Tuning a minibinder against a Natrialbaceae DUF3006 protein

The target was a DUF3006 domain-containing protein from Natrialbaceae, possibly one domain of a longer chain. Its binding site combined a helical stretch near the C-terminus with a neighbouring patch of strands and loops.

Target sequence: MTETYTATLDRIVDGQTAVLLLEENGETVDQLDVDVTRLPPAAQHEGSVLEITVEASEPCEAEYLPEVTQSRKESAQERLDRLSTKLSDRD

Starting binder, 64 residues: NSNMSFREKMMIIFQKILKKIKSSPKLREYYDDVKAAIKDVEKSPSKSQFKRLHKLLISLIKSN

Structure prediction before any mutation:
């Protein structure tokens, strides 16, 4: 039985273990700890978004999602710029 | 507890600040904008965007 999840790399512990937060419907529903070297090199940083395939409760495939990662960054940037402008206008 | 990630710790702080904003008559007008910003930053791959939001919120509540 194979399941796929969108996941965010939350932190890397001791330079060895990547803590992945698994998401369903935009919410974190679980956590997986994997050896960071098993992830695509481009995704070996905090905040990368991946698609994780789990087979028999074991992560067996990881795909970096650079477009989703960038899209989330851009959405947050636009929002922060709007908030910053609103706060500056009150002065 | 002591094993919370940076992102988890920041989200707790953001929610506490949001609650303070909601209960403050002078800050309430920013509630919807702050709530939307927290939602978007929560999904961000960028630690610096979390830090930027934190700075903005501290500035907001300290100015009152």
């Amino acid at each position: 039985m194979t399941e796929t999840y969108t996941a965010t790399l939350d932190r890397i512990v001791d330079g060895q273990t990547a803590v992945l937060l698994l998401e369903e419907n935009g919410e974190t529903v679980d956590q997986l700890d994997v050896d960071v070297t098993r992830l695509p090199p481009a995704a070996q940083h905090e905040g990368s978004v991946l698609e994780i395939t789990v087979e028999a409760s074991e992560p067996c495939e990881a795909e970096y999602l650079p477009e989703v990662t960038q899209s989330r960054k851009e959405s947050a940037q636009e929002r922060l710029d709007r908030l910053s402008t609103k706060l500056s206008d009150r002065d | 507890n002591s094993n919370m990630s940076f992102r988890e710790k920041m989200m707790i702080i953001f929610q506490k600040i949001l609650k303070k904003i909601k209960s403050s008559p002078k800050l309430r007008e920013y509630y919807d904008d702050v709530k939307a910003a927290i939602k978007d930053v929560e999904k961000s791959p960028s630690k610096s965007q979390f830090k930027r939001l934190h700075k903005l919120l501290i500035s907001l509540i300290k100015s009152n």

On the target, the helical stretch ran from R72 to R90, with L80, L83 and L87 set among charged residues, and the patch included D10, R11, E46 and G47. All structures and binding changes were computed, and none was measured in the lab. Each design was made from the best design so far, and substitutions always refer to the binder.

Design 1. R7K, L53Y, L60Q and S63E were made together. Binder R7 had formed a salt bridge with target D10, L53 and L60 had rested on target L80 and L87 respectively, and S63 had hydrogen-bonded to target R90. With these substitutions, predicted binding appeared greatly diminished. No reliable bound arrangement emerged, so contacts could not explain the loss.

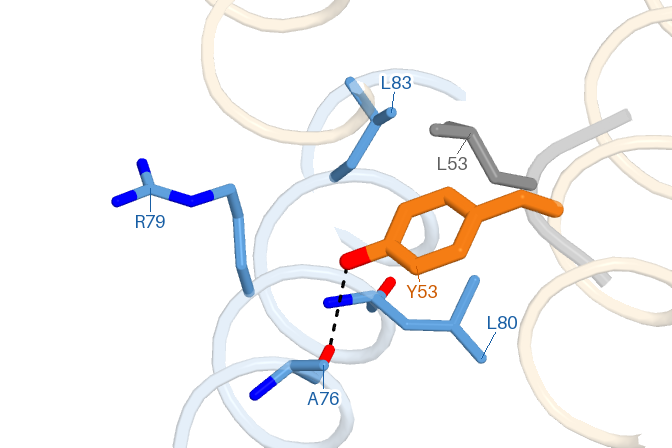
L53Y near target A76, R79, L80 and L83, with the old side chain gray, the new one orange and target residues blue. These views use one predicted model apiece and draw its polar contacts as dashes; the text counts only contacts that most of the models share.

Design 2. S44L replaced a small helix 2 residue that had only grazed target R72, K73 and A76. The computed consequence for complex formation was a loss. The leucine lay against target G47, R72 and K73, while binder P45 lost those same contacts, suggesting that the added bulk displaced its neighbour.

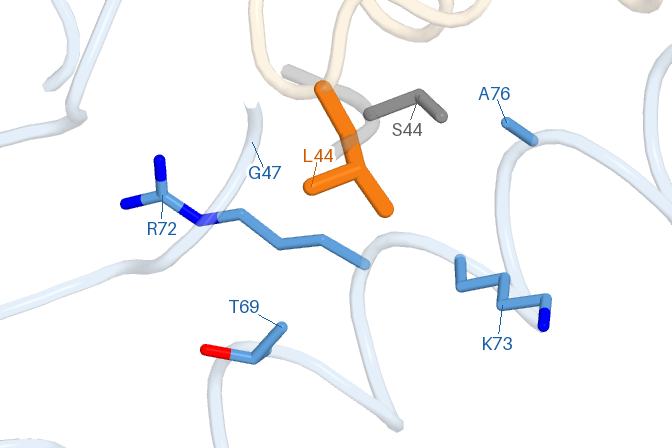
S44L beside target G47, R72, K73 and A76.

Design 3. A37V enlarged a helix 2 residue resting on target R79, and L56F a helix 3 residue touching target S84 and L87. The variant was predicted to associate far less readily than the starting binder. Both new side chains reached target L80, but position 56 left target L87, and binder S63 lost its hydrogen bond to target R90. Either larger residue may have disturbed how the helices met.

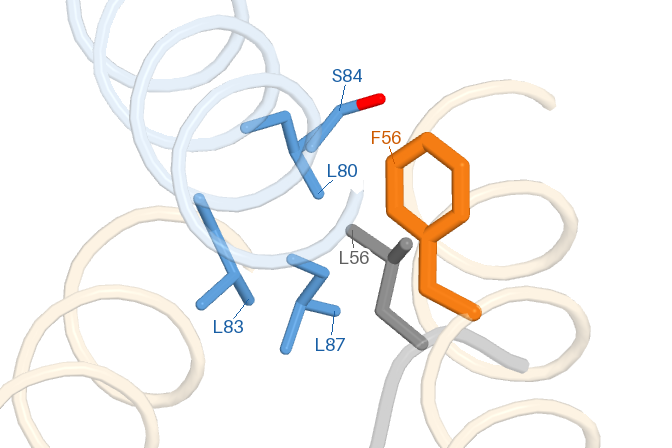
L56F among target L80, L83, S84 and L87.

Design 4. Y30E, A36E, A37W and K43Q all lay in helix 2. Y30 had covered target K86, L87 and R90, and both alanines had touched target R79. K43 had paired with target E23 and hydrogen-bonded to the target backbone at G26. The modelled interface was much worse than the starting one. Binder E30 traded broad packing for a salt bridge to target K86, which binder D33 lost. W37 reached target L83, E36 hardly met the target, and Q43 touched only target R72. Losing the tyrosine's surface was one of several plausible causes.

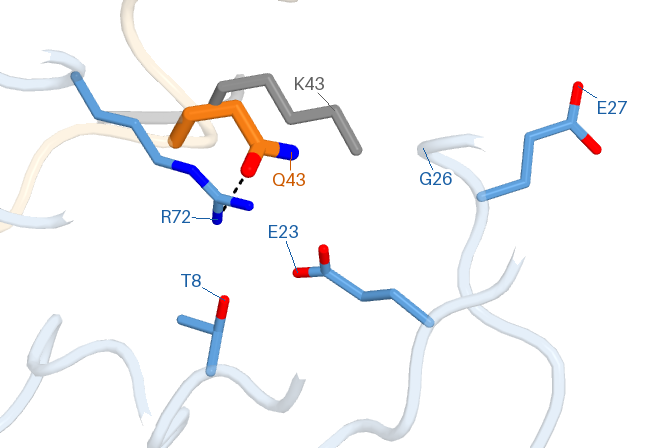
K43Q near target E23, G26 and R72.

Design 5. N3S, D33E, R52Q and S59K came next. N3 had lacked a steady contact, D33 and R52 had formed salt bridges with target K86 and D81, and the S59 backbone had hydrogen-bonded to target R90. Predicted binding appeared essentially unaffected, and the starting binder was retained. E33 kept its bridge, Q52 hydrogen-bonded to target Q77, and K59 paired with target D91. These polar exchanges may have been roughly equivalent.

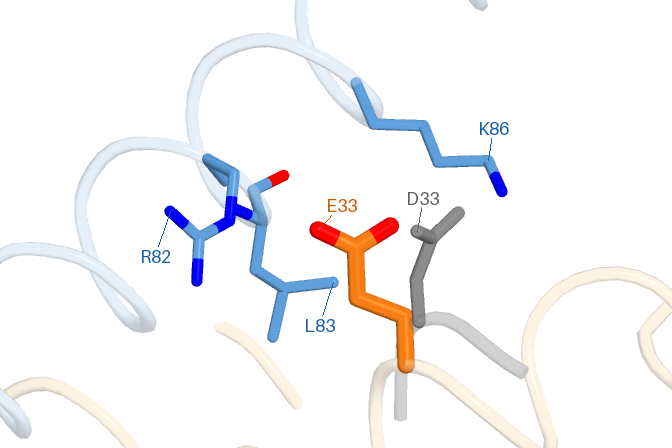
D33E beside target R82, L83 and K86.

Design 6. V34I altered a helix 2 residue that had skimmed target L83, and P45K a loop residue lying against target G47, T69, R72 and K73. The computed result was a gain in complex formation, and both substitutions were carried forward. I34 settled onto target L83, while K45 lay against target T8 and G47. Better hydrophobic contact or a loop freed from proline's rigidity could have been responsible, but neither substitution was tested alone.

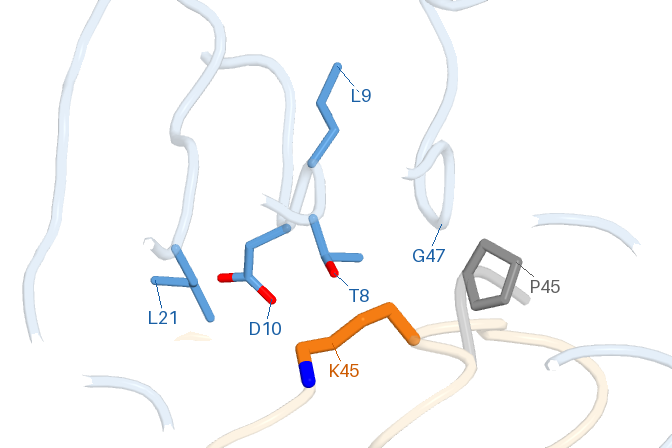
P45K near target T8, D10 and G47, with the old binder laid onto the new pose.

Design 7. R7Y, D33E, K45G and S63N were combined. R7 and D33 had paired with target D10 and K86, K45 had touched target T8 and G47, and S63 had hydrogen-bonded to target R90. This variant was expected to associate far less readily than the best design so far. Y7 hydrogen-bonded to target E46 but offered no charge to target D10. G45 made little contact and N63 no steady one, while E33 kept its bridge. The missing charge pair and the reduced loop contact were both likely costs.

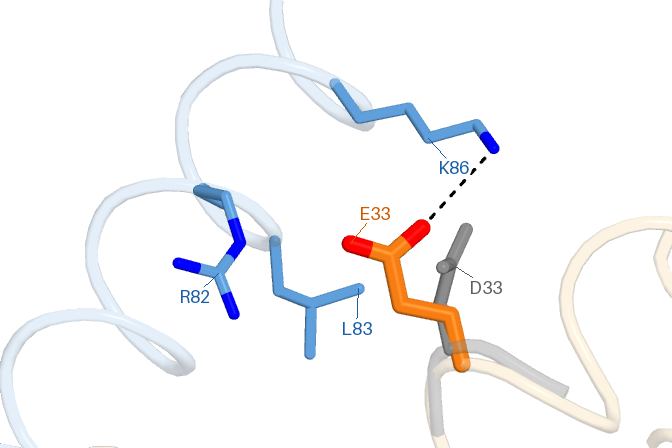
D33E with target R82, L83 and K86.

Design 8. R52Q was tried alone in helix 3, where the arginine had leaned on target L80 and paired with target D81. The modelled interface was about equal to that of the best design so far, which kept its place. Glutamine preserved the packing and hydrogen-bonded to target Q77, suggesting that this salt bridge was replaceable.

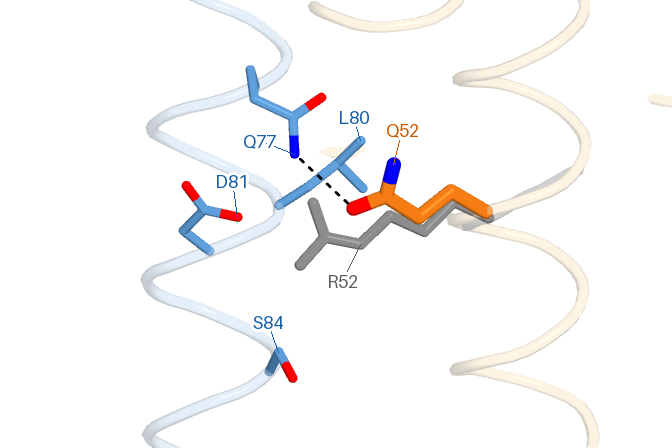
R52Q beside target Q77, L80 and D81.

Design 9. K45N shortened the loop residue that had lain against target T8 and G47. In its presence, predicted binding appeared enhanced, and the substitution was kept. Asparagine still touched target G47 and added hydrogen bonds to the target backbone at L9 and D10, while binder S44 settled against target R72. The short amide probably suited the backbone groups of this strand better than a long, flexible lysine.

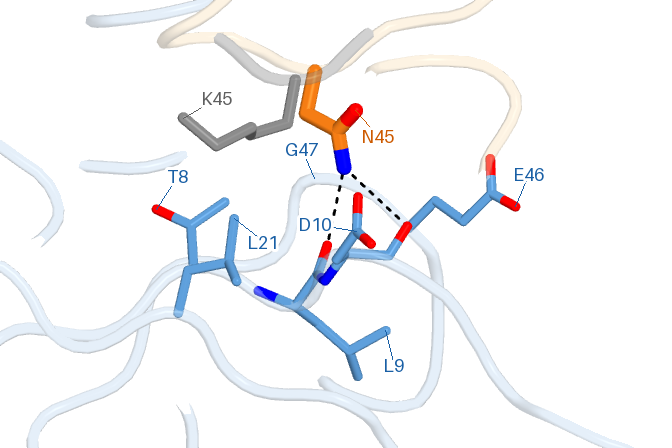
K45N near target L9, D10 and G47.

Design 10. S5F, R7V, R52K and L53F spanned both parts of the site. S5 had touched target R11, R7 had engaged target D10 and L21, and R52 and L53 had shared target L80. The computed effect on complex formation was a large loss. F5 and V7 made no lasting contact, whereas K52 preserved the arginine's interactions and F53 extended to target L83. Releasing the target's strands may have outweighed any added packing.

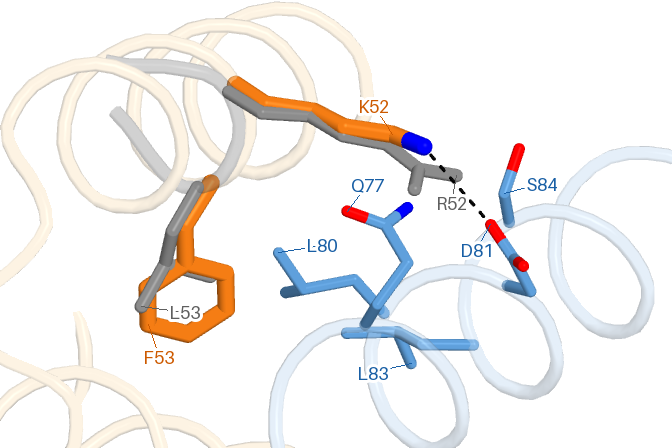
R52K and L53F around target L80, D81 and L83.

Design 11. N3F and L27I in the loops accompanied R52E and L56M in helix 3. The N3 backbone had hydrogen-bonded to target R11, L27 had lacked a steady partner, R52 had paired with target D81, and L56 had touched target S84. The variant was predicted to associate about as readily as the best design so far and was not adopted. Neither loop residue held the target. E52 hydrogen-bonded to target Q77 despite the nearby negative charge of target D81, and M56 added target L83 and L87. Any repulsion was presumably mild or offset.

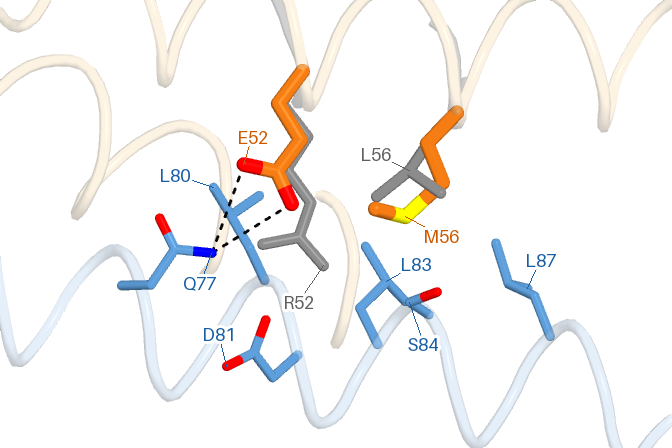
R52E and L56M along target Q77, D81, L83 and L87.

Design 12. A36K changed a residue resting on target R79, and N45F the one bonded to the target backbone at L9 and D10. The modelled interface was worse than that of the best design so far. K36 put a positive charge beside target R79, while F45 spread over target T8, D10, L21 and G47 without hydrogen bonding. Repulsion, the lost bonds or both could explain the decline.

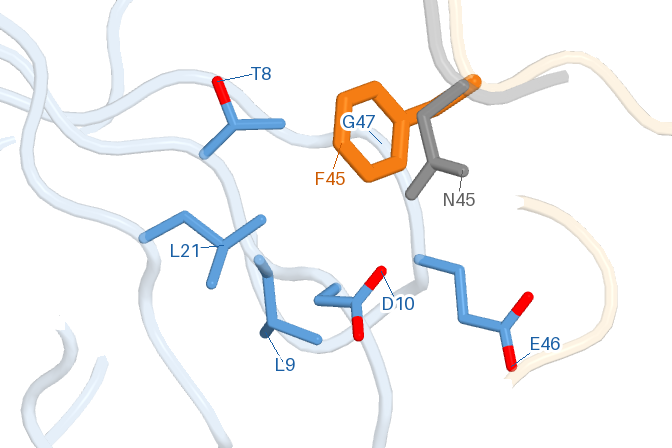
N45F among target T8, D10, L21 and G47.

Design 13. M4F altered a residue in the N-terminal loop that had made no steady target contact. Predicted binding appeared about unchanged, and methionine stayed. Phenylalanine found no lasting partner either, so the position probably mattered little.

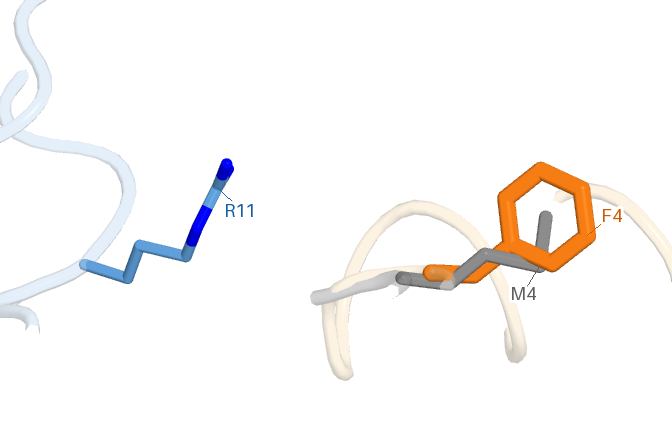
M4F shown with target R11.

Design 14. N1I joined Q49Y, L53M and L60Y in helix 3. N1 had been free of the target, Q49 had hydrogen-bonded to target Q77 and the backbone of target K73, L53 had touched target L80, and L60 target L87 and R90. The computed consequence was a loss in complex formation. I1 stayed free, M53 added target L83, and Y60 kept the same partners. Y49 packed more widely but gave up the backbone bond. The larger side chains may have fitted less well, although the contacts offered no clear cause.

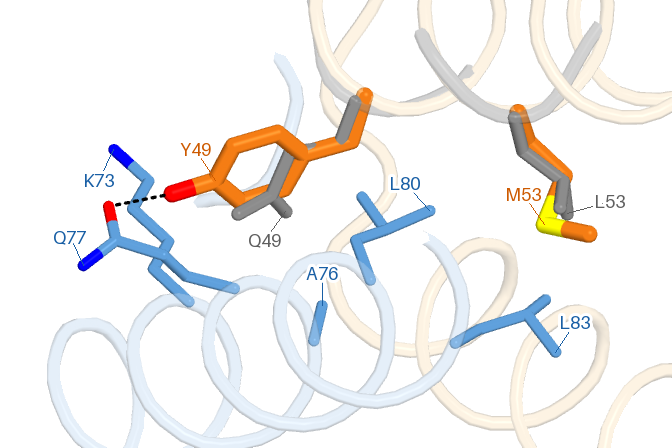
Q49Y and L53M along target K73, Q77, L80 and L83.

Design 15. D32P and D33E in helix 2 came with K47R and S59K in helix 3. D33 had paired with target K86, K47 had only brushed target E46, and D32 and S59 had lacked steady contacts. The variant was predicted to associate more readily than the best design so far, and all four substitutions were carried forward. R47 formed a salt bridge with target E46, E33 kept its bridge while touching target L83, and binder Y30 gained a hydrogen bond to target R90. P32 and K59 stayed off the target. Longer reach at positions 33 and 47 may have helped, though no single substitution could be credited.

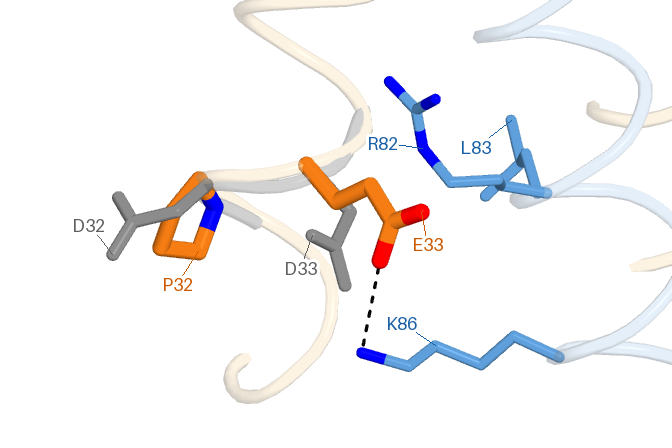
D33E and D32P shown with target R82, L83 and K86.

Design 16. V41A trimmed a helix 2 residue that had rested on target L80. The modelled interface was about as good as before, and valine was retained. Alanine merely grazed target A76, but binder K39 gained a salt bridge with target E27. Shifts elsewhere may have balanced the lost packing.

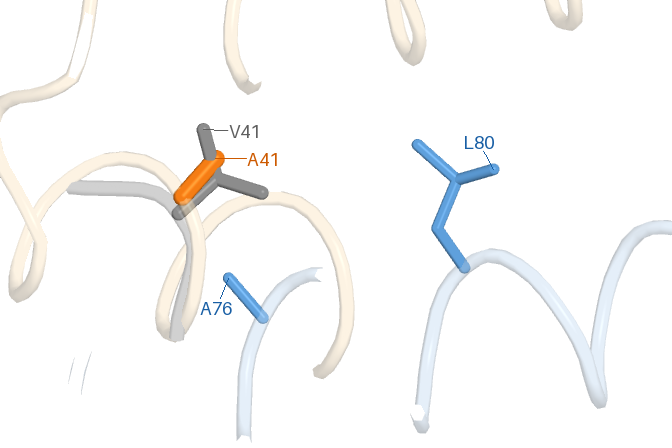
V41A near target A76 and L80.

Design 17. R7L replaced the helix 1 arginine paired with target D10. With this one substitution, predicted binding appeared sharply diminished. Leucine scarcely reached target D10, and binder S5 also lost its hydrogen bond to that residue. This pointed to the arginine as an anchor, consistent with the large losses in designs carrying lysine, tyrosine or valine there.

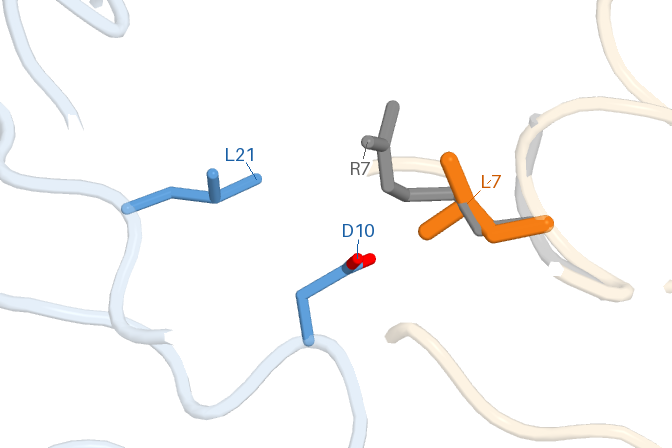
R7L beside target D10 and L21.

Design 18. R47V, Q49R, L53F and N64E were made together. R47 had paired with target E46, Q49 had hydrogen-bonded to target K73 and Q77, L53 had touched target L80, and N64 had hydrogen-bonded to target R90. The computed outcome for complex formation was a large loss. V47 and E64 gave up their polar links, R49 kept its hydrogen bonds, and F53 added target L83. Several helix 2 contacts also disappeared, so both lost pairing and crowding may have contributed.

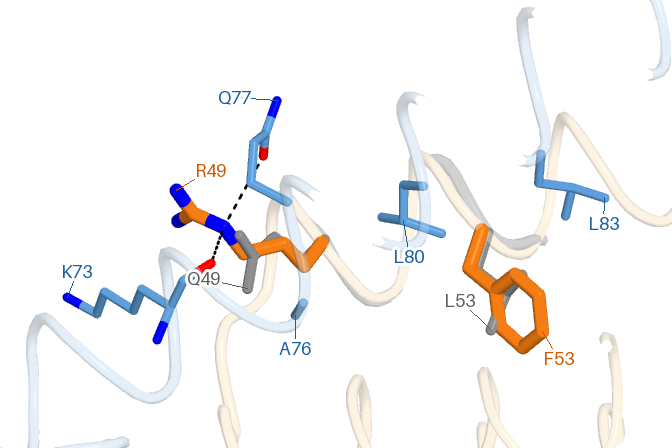
Q49R and L53F along target K73, Q77, L80 and L83.

Design 19. L56I reshaped the helix 3 residue touching target S84. The variant was expected to associate about as readily as the best design so far, and leucine stayed. Isoleucine leaned on target L83 instead, apparently an even exchange.

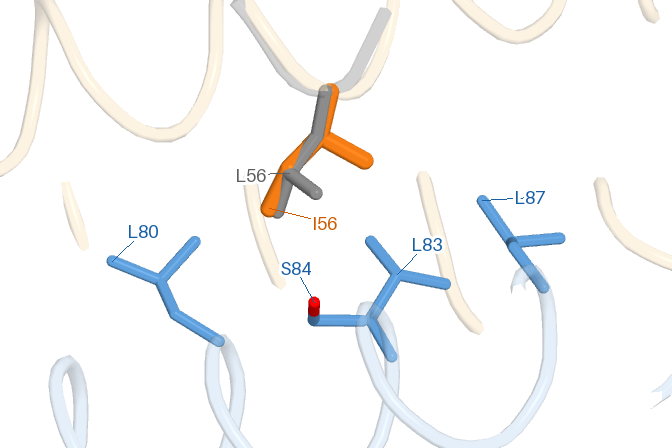
L56I among target L80, L83, S84 and L87.

Design 15 was the best overall, carrying D32P, D33E, V34I, P45N, K47R and S59K relative to the start. Its predicted binding was far better than the starting binder's, and its interface was modelled with confidence.

Final binder: NSNMSFREKMMIIFQKILKKIKSSPKLREYYPEIKAAIKDVEKSNSRSQFKRLHKLLIKLIKSN

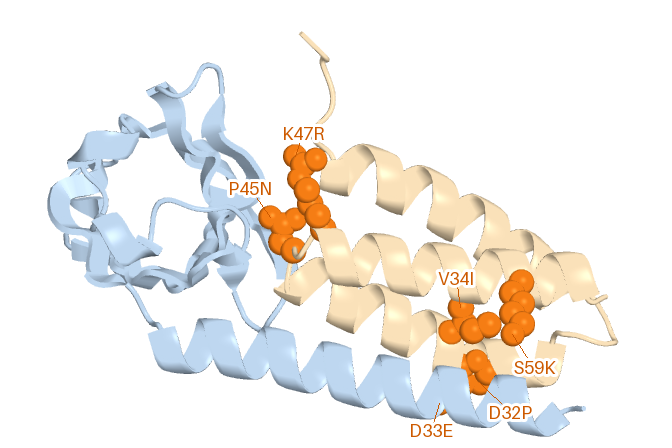
The final complex, with the target pale blue, the binder pale orange and side chains that differ from the start as orange spheres.

The predictions favored a binder that held both parts of the site. At the strand and loop patch, the clearest preferences were arginine at binder position 7, paired with target D10, and asparagine at 45, bonded to the target backbone. Serine was preferred to leucine at 44, and arginine at 47 suited target E46, although its effect was never isolated.

Along the helical stretch, the favored binder covered the target's leucines with Y30 and the medium-sized aliphatic residues I34, L53 and L60. Around these, binder E33 and D40 paired with target K86 and R79, while binder Q49 and S63 supplied hydrogen bonds. Binder positions 4, 41 and 52 tolerated change, as did 56 when it took isoleucine or methionine.

The predictions argued against replacing binder R7 or adding bulk at 44. Larger residues at 37 and 53 also appeared only in poorer designs, though always alongside other substitutions. Overall, well-placed polar groups and modestly sized hydrophobic side chains were favored over simply covering more of the target.